The target, a DUF2087 domain-containing protein from Bacilli: MNGQVIQTFFKEGKLIQIPKKEGKKLIIFNEIIQQFDIHKQYSEKEVNEIIQAIYADFAIIRRYLVDYRYLNRDRAGTIYSVNKEQSQD

The starting binder, a 114-residue nanobody: QVQLVESGGGLVQVGGSLRLSCVVSGSISNVGIMGWYRQAPGKRREMVADIFRGGTAEYAGSVKGRFTISRDNAKKTSYLQMNNVKPEDTGVYYCRLLSRSEYWGQGTQVTVSS

The predicted pose of the binder on its target:
């Protein structure tokens, strides 16, 4: 259950560790991406700040979100946006 | 400039109900994780409930089944429905917003009388 995974891996709104299993990772990343506004563009610094509020090692989470296609990044790596196809309700 | 304003606190009898509200105002484009924390005299502030932007909620074990957190993203508001309150629920309840930064409200007193 998604709620069980969230309850296990988050404490006081902060991610305490990244799950090892792929299915659990996807649940965590889906929750994290919802902290972003689907209509807004972000600098890398802004992305880092949003993630850092949740998890201190923000660079690994940012990479996961891009690699798993939750975030789009432009060719120069300076502008990020939420992948609207991945943020289906 | 971001402000969190709590309302709905007050005196409630044991076994009764109370609903707290927290409105986020000011220049903020992303209202992230909202929560309620409480502090009794002489004790540390403790988590009561958190709610993620998508609606997933987490509760402290001591309130699970009695309290419900919810949110209205359009109104930038979170709610804490407190049912079957107990004396140990007495304290100052703080709204918390975890977004790019951590923001706190001024607190609203909840007093459970026997």
């Amino acid at each position: 259950m998604n709620g069980q995974v969230i309850q296990t891996f988050f404490k006081e709104g902060k991610l305490i560790q990244i799950p090892k299993k792929e299915g659990k990772k996807l649940i965590i990343f889906n929750e994290i991406i919802q902290q972003f506004d689907i209509h807004k563009q972000y600098s890398e610094k802004e992305v880092n700040e949003i993630i850092q509020a949740i998890y201190a090692d923000f660079a690994i989470i940012r990479r996961y979100l891009v690699d798993y296609r939750y975030l789009n990044r432009d060719r120069a790596g300076t502008i990020y946006s939420v992948n609207k196809e991945q943020s289906q309700d | 400039q971001v402000q969190l304003v709590e309302s709905g606190g007050g005196l409630v009898q044991v076994g009764g109900s109370l609903r707290l509200s927290c409105v986020v105002s000011g220049s903020i484009s992303n209202v992230g994780i909202m929560g309620w924390y409480r502090q009794a005299p002489g004790k540390r502030r403790e988590m009561v409930a958190d709610i993620f932007r998508g609606g997933t909620a987490e509760y402290a074990g001591s309130v699970k089944g009695r309290f419900t957190i919810s949110r209205d993203n359009a109104k930038k508001t979170s709610y804490l429905q407190m049912n079957n309150v107990k004396p140990e629920d007495t304290g100052v309840y703080y709204c918390r917003l975890l977004s790019r930064s951590e923001y706190w409200g001024q607190g609203t007193q909840v007093t459970v009388s026997s």

The site spans helices and loops of the target. The helices contribute Gly3, Ile6 and Gln7, then Glu31, Gln34 and Gln35, then Glu46, Glu49, Ile50, Ala53 and Ile54. The loops add Phe10, Glu12, Gly13, Lys14, Phe36, Asp37, Lys40 and Tyr42. Numbering runs sequentially along each chain, without an antibody scheme.

Every structure and binding effect here is a computational prediction, not a measurement. Each mutant is built on and compared with the reference, the best design up to that point.

The first mutant carries Glu58Leu in CDR2, where the glutamate lies against the target's Ile6 and Gln7 and hydrogen-bonds to the Gln7 backbone. For binding, the edit is predicted to be beneficial, and it enters the reference. Leucine gives up the hydrogen bond but keeps both packing partners. A nonpolar side chain probably suits Ile6 better than a charge that must shed water to sit there.

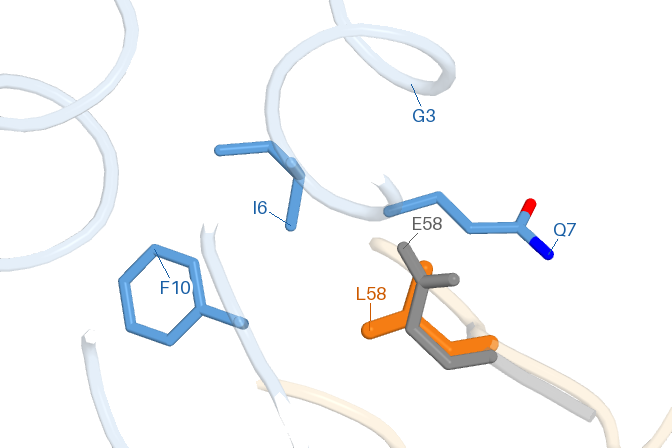
Glu58Leu beside Ile6, Gln7 and Phe10, with the old side chain gray, the new one orange and target residues blue. Dashes in these pictures mark polar contacts in a single prediction; the description keeps to bonds found in a majority of the models.

Leu98Ser changes a CDR3 leucine that rests on the target's Gly13 and Ala53. Owing to this edit, the modelled complex weakens sharply. No reliable binding pose emerges. Glycine and alanine leave room for a partner's side chain, and serine is likely too small and polar to fill it.

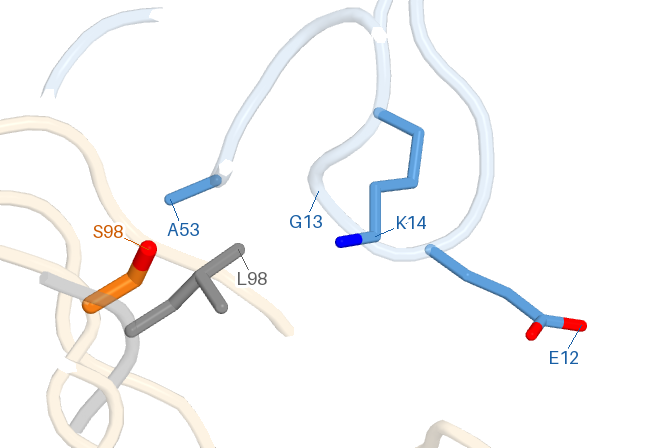
Leu98Ser with the target's Glu12, Gly13, Lys14 and Ala53.

In CDR1, Ser29Asp replaces a serine that only grazes the target's Asp37 and Lys40. Incorporating it is expected to boost affinity, so it stays. The aspartate packs against Lys40 and forms a salt bridge with it, a plausible source of the gain.

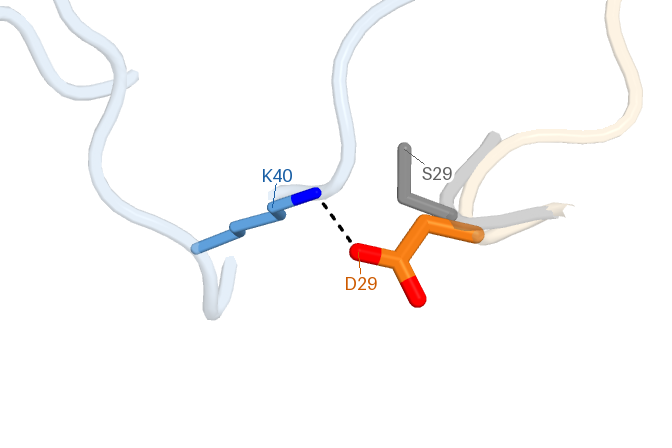
Ser29Asp and the target's Lys40.

The next mutant pairs Tyr59Val with Leu98Trp. Tyr59, in CDR2, makes a backbone hydrogen bond to the target's Gln7, while Leu98 covers Gly13 and Ala53. In terms of predicted binding, the pair is a long step backward from the reference. Valine has no lasting target contact, and tryptophan keeps leucine's partners while adding Lys14. The large ring may fit poorly, but the two effects cannot be separated.

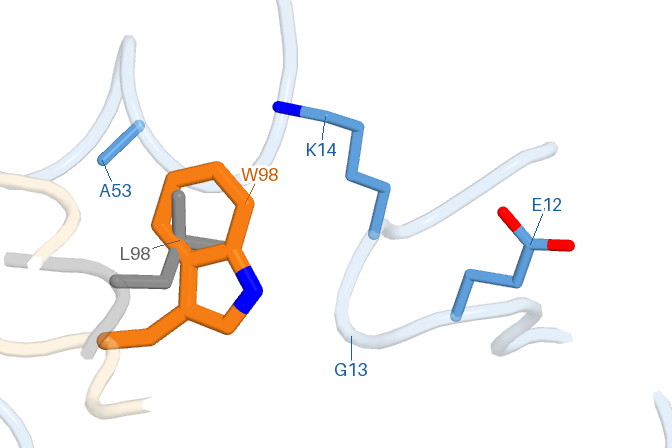
Leu98Trp with the target's Glu12, Gly13, Lys14 and Ala53.

Gly32Pro alters a CDR1 glycine that brushes the target's Gln35. Per the model, it probably impairs recognition. Proline makes the same faint contact, so the contacts offer no explanation. Its ring may restrict a backbone that needs glycine's freedom.

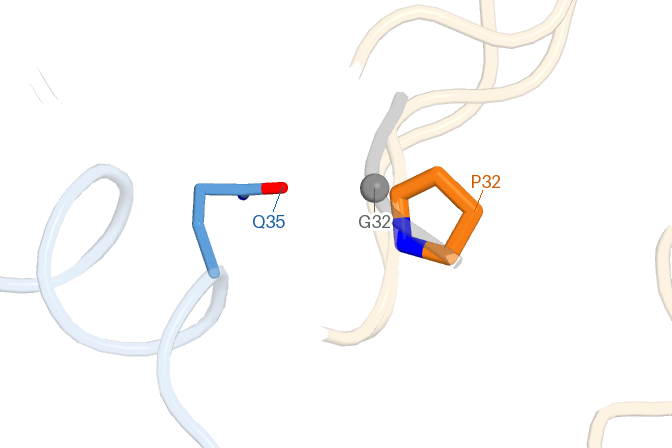
Gly32Pro next to the target's Gln35.

Tyr59Phe removes the hydroxyl from the tyrosine whose backbone bonds to the target's Gln7. For binding, the edit is computed to be inconsequential, and the reference keeps tyrosine. Phenylalanine makes no steady contact, which suggests that neither the hydroxyl nor that bond matters much.

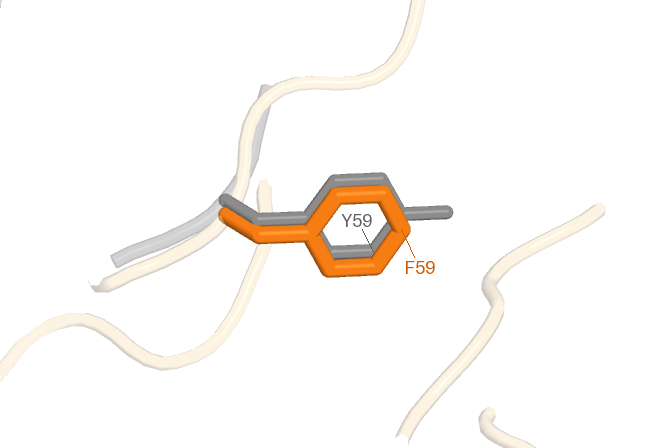
Tyr59Phe, with no target residue near enough to draw.

Phe52Tyr and Arg100His come together. Phe52, in CDR2, packs against the target's Ile6, Phe10 and Glu31. Arg100, in CDR3, lies along Glu46 and Glu49 and forms a salt bridge with Glu46. Owing to these edits, the predicted complex weakens greatly.

Tyrosine keeps the same neighbors, but histidine contacts Ile50 and the Gln35 backbone instead of the glutamates. The pose shifts, the binder's Asp29 approaches the like charge of the target's Asp37, and several CDR2 hydrogen bonds disappear. Losing the salt bridge could be responsible, as could putting a hydroxyl into a largely nonpolar patch.

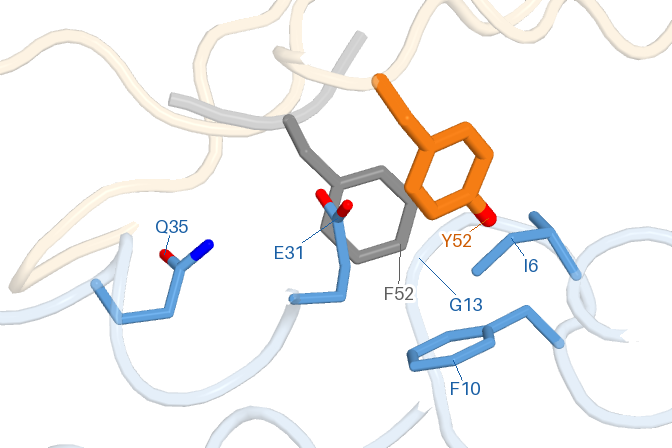
Phe52Tyr among the target's Ile6, Phe10, Gly13, Glu31 and Gln35.

Gly54Asp adds a side chain to a CDR2 position that hardly reaches the target's Gln34. Incorporating it is not expected to alter affinity, and it is set aside. Aspartate packs on and hydrogen-bonds to Gln34, but sits near the negative Glu31, which loses its hydrogen bond to the binder's Thr56. These and other gains and losses seem to cancel.

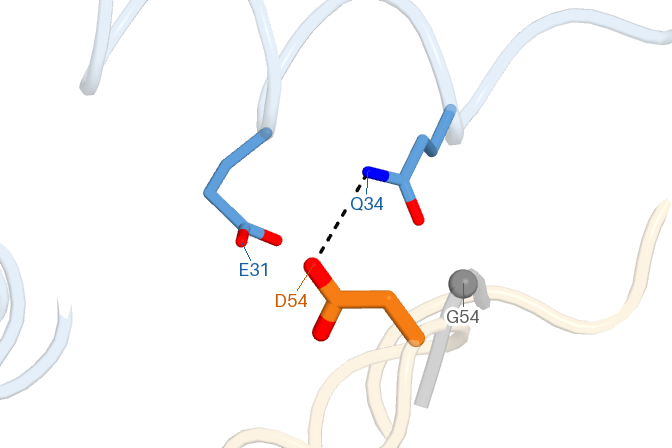
Gly54Asp with the target's Glu31 and Gln34.

Another mutant combines two CDR1 edits, Asp29Glu and Ile33Lys. Asp29 pairs with the target's Lys40, and Ile33 packs against Gly13 and Gln35. In terms of modelled binding, this is a major step backward. The model cannot place the binder with confidence. Burying lysine's charge looks more disruptive than lengthening an acid, though this mutant alone cannot tell us.

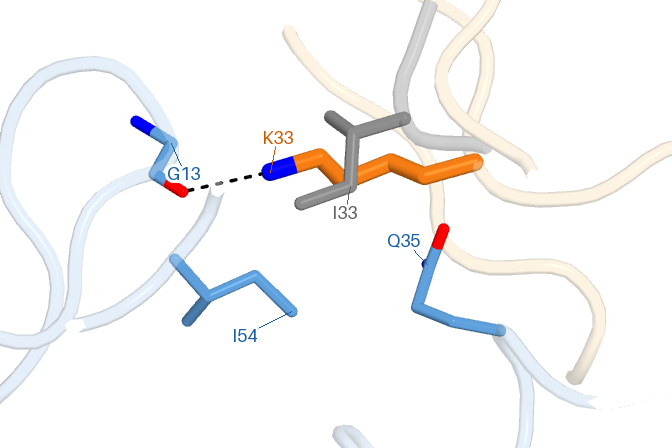
Ile33Lys with the target's Gly13, Gln35 and Ile54.

Gly32Ala adds just a methyl group where glycine skims the target's Gln35. Per the model, it probably impairs recognition. The Gln35 contact remains faint, while the binder's Leu98 loses its packing on the target's Ala53. Taken with proline, this suggests that even a small side chain here disturbs how the loops settle.

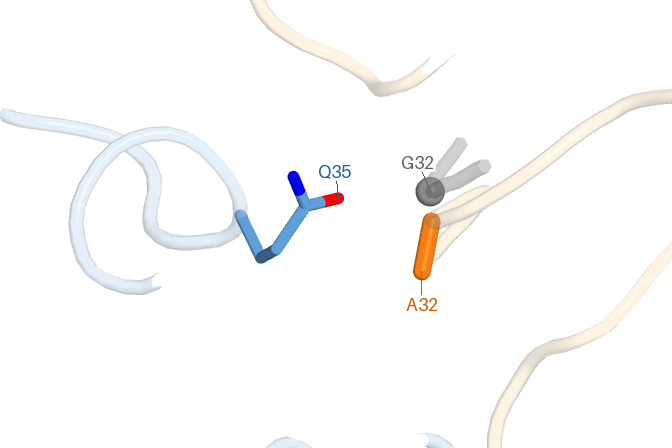
Gly32Ala next to the target's Gln35.

In CDR3, Ser99Gln lengthens a residue in marginal contact with the target's Glu49 and Ala53. For binding, the edit is predicted to be beneficial, and it is carried forward. Glutamine adds only a light touch on the target's Ile50, and the binder's Arg53 loses a hydrogen bond to the target's Phe36 backbone. These contacts do not account for the gain.

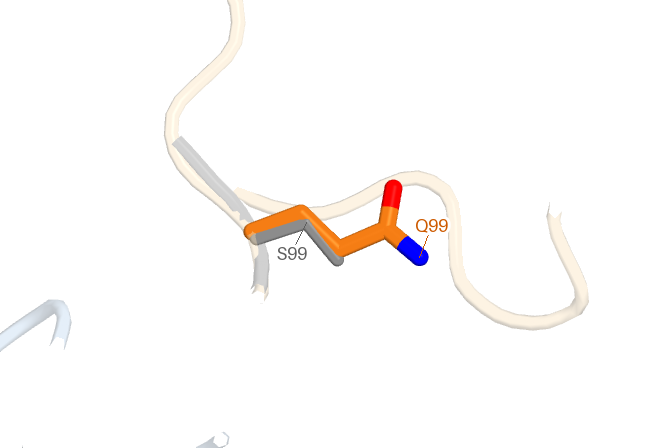
Ser99Gln, with no target residue close enough to show.

Asn30Ile swaps a CDR1 asparagine that sits loosely by the target's Gln35, Asp37 and Tyr42. With this edit, the modelled complex holds about as well as before, so asparagine stays. Isoleucine packs against Gln35, Phe36 and Asp37, but extra nonpolar contact apparently earns little on this mostly polar stretch.

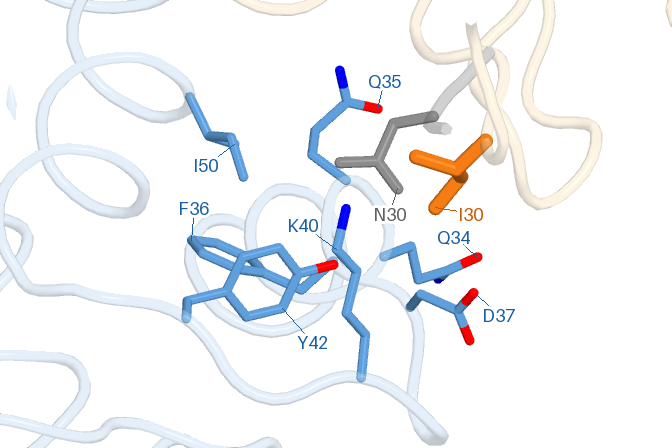
Asn30Ile with the target's Gln34, Gln35, Phe36, Asp37, Lys40, Tyr42 and Ile50.

Gly32Lys and Tyr59Gly change residues that only just touch the target's Gln35 and Gln7, respectively. Incorporating both is expected to reduce affinity severely. No dependable pose is found. Lysine at 32 fits the earlier pattern of trouble there, but removing the ring at 59 could also unsettle the nanobody.

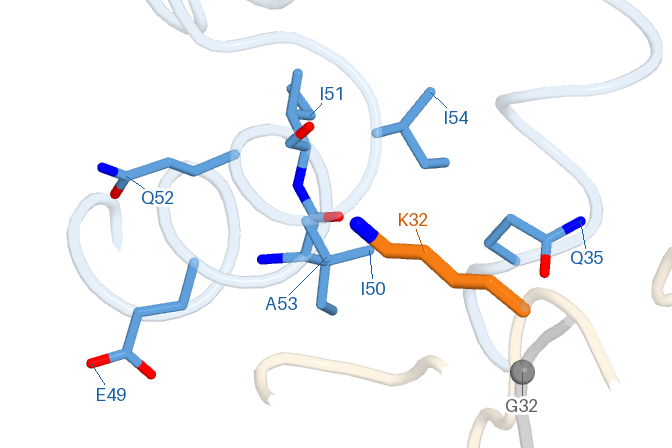
Gly32Lys laid onto the reference pose, with the target's Gln35 and residues Glu49 through Ile54.

Asp29Trp replaces the salt-bridge partner of the target's Lys40 with a large aromatic. In terms of predicted binding, it is a step backward from the reference. Tryptophan packs against the target's Tyr42, Glu46, Glu49 and Ile50 and hydrogen-bonds to Glu49. Meanwhile, the binder's Phe52 and Thr56 come off Ile6, and its Arg100 stops packing on Glu46. The new contacts seem to come at the expense of more useful ones.

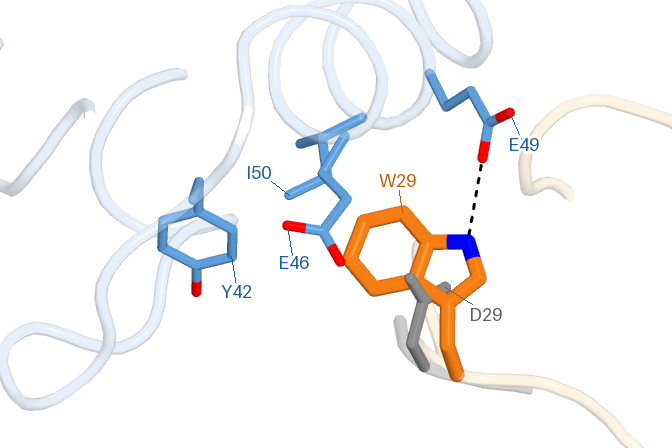
Asp29Trp with the target's Tyr42, Glu46, Glu49 and Ile50, the old binder laid onto the new pose.

Gly32Thr is joined by Arg53Tyr. Gly32 is barely in reach of the target's Gln35, while Arg53, in CDR2, packs on Gln35 and hydrogen-bonds to the Gln34 backbone. Per the model, the pair probably impairs recognition. Threonine packs on and bonds to Gln35, and tyrosine rests on Gln34, but the binder's Ile33 and Arg100 lose packing on the target's Ile54 and Glu46, respectively. A side chain at 32 is again suspect, though tyrosine may contribute.

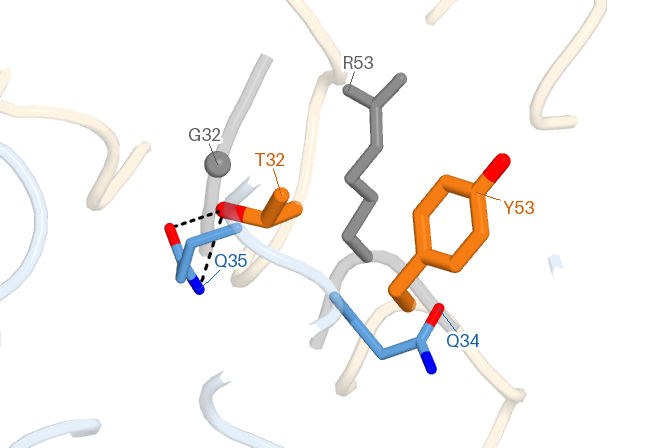
Arg53Tyr and Gly32Thr with the target's Gln34 and Gln35.

Ile33Lys now appears alone, at a position that packs against the target's Gly13 and Ile54. For binding, it is predicted to be very harmful. Again there is no trustworthy pose, probably because this nonpolar spot cannot accommodate a charge. Lysine alone could therefore explain the earlier double mutant, leaving the effect of Asp29Glu unknown.

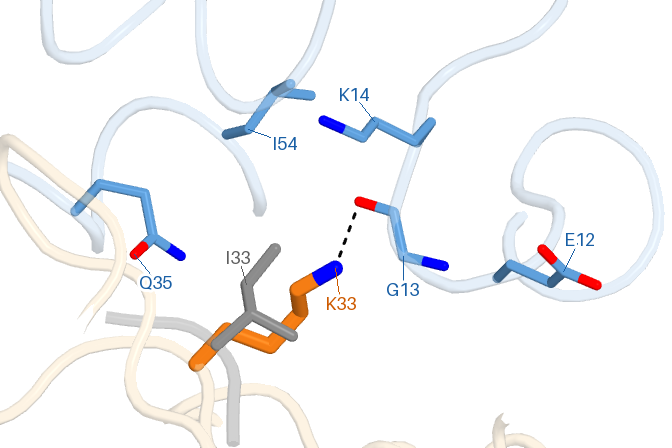
Ile33Lys with the target's Glu12, Gly13, Lys14, Gln35 and Ile54.

Arg53Lys comes with Tyr59His. Arg53 contacts the target's Gln35 and the Gln34 backbone, while Tyr59 scarcely meets Gln7. Owing to these edits, the predicted complex strengthens, and both are kept.

Lysine packs on Gln34, and histidine has no persistent contact. CDR1 also adjusts: Asp29 trades its Lys40 salt bridge for a hydrogen bond to the target's Tyr42, Asn30 bonds to the Gln34 backbone, and Ile33 leaves the target's Ile54 while gaining a backbone bond to Gln35. These new hydrogen bonds may explain the gain, but neither edit can be credited alone.

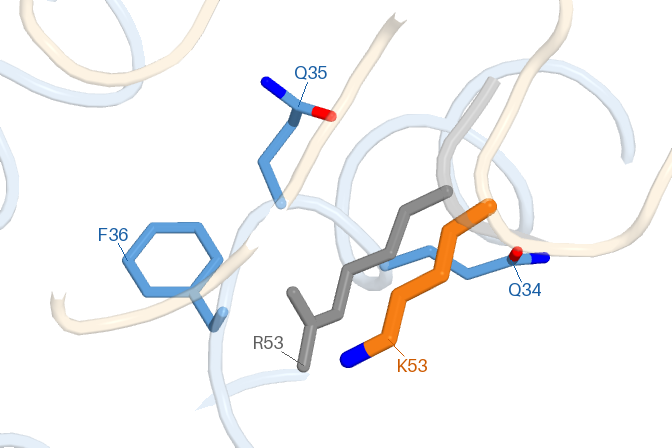
Arg53Lys with the target's Gln34, Gln35 and Phe36.

The best design overall carries Ser29Asp, Arg53Lys, Glu58Leu, Tyr59His and Ser99Gln. It is predicted to bind far better than the start, with a confidently modelled interface.

Its sequence: QVQLVESGGGLVQVGGSLRLSCVVSGSIDNVGIMGWYRQAPGKRREMVADIFKGGTALHAGSVKGRFTISRDNAKKTSYLQMNNVKPEDTGVYYCRLLQRSEYWGQGTQVTVSS

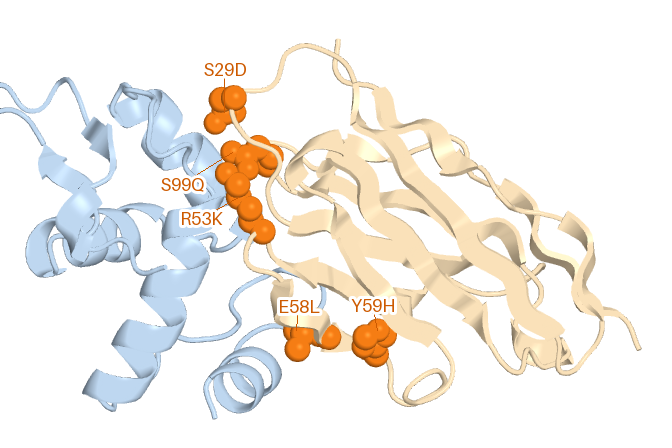
The final complex, with the target pale blue, the binder pale orange and side chains that differ from the start as orange spheres.

For this target, the predictions favor a nonpolar core. The binder's Ile33 and Leu98 cover the target's Gly13, with Leu98 also reaching Ala53 and Ile54, while Phe52 and Leu58 share Ile6. Around that core, they favor polar partners: aspartate at 29 near the target's Lys40 and Tyr42, and glutamine at 99, which bonds to Gln35 in the final model. Arg100 is retained against Glu46 and Glu49, although neither it nor Phe52 is tested alone. Lys53 and His59 are supported only as a pair.

The predictions argue against replacing Gly32, putting lysine at 33, shrinking Leu98 to serine or placing tryptophan at 29. Extra contacts at 30 and 54 bring no computed benefit, so a new contact is worth judging by its chemistry and by what it displaces.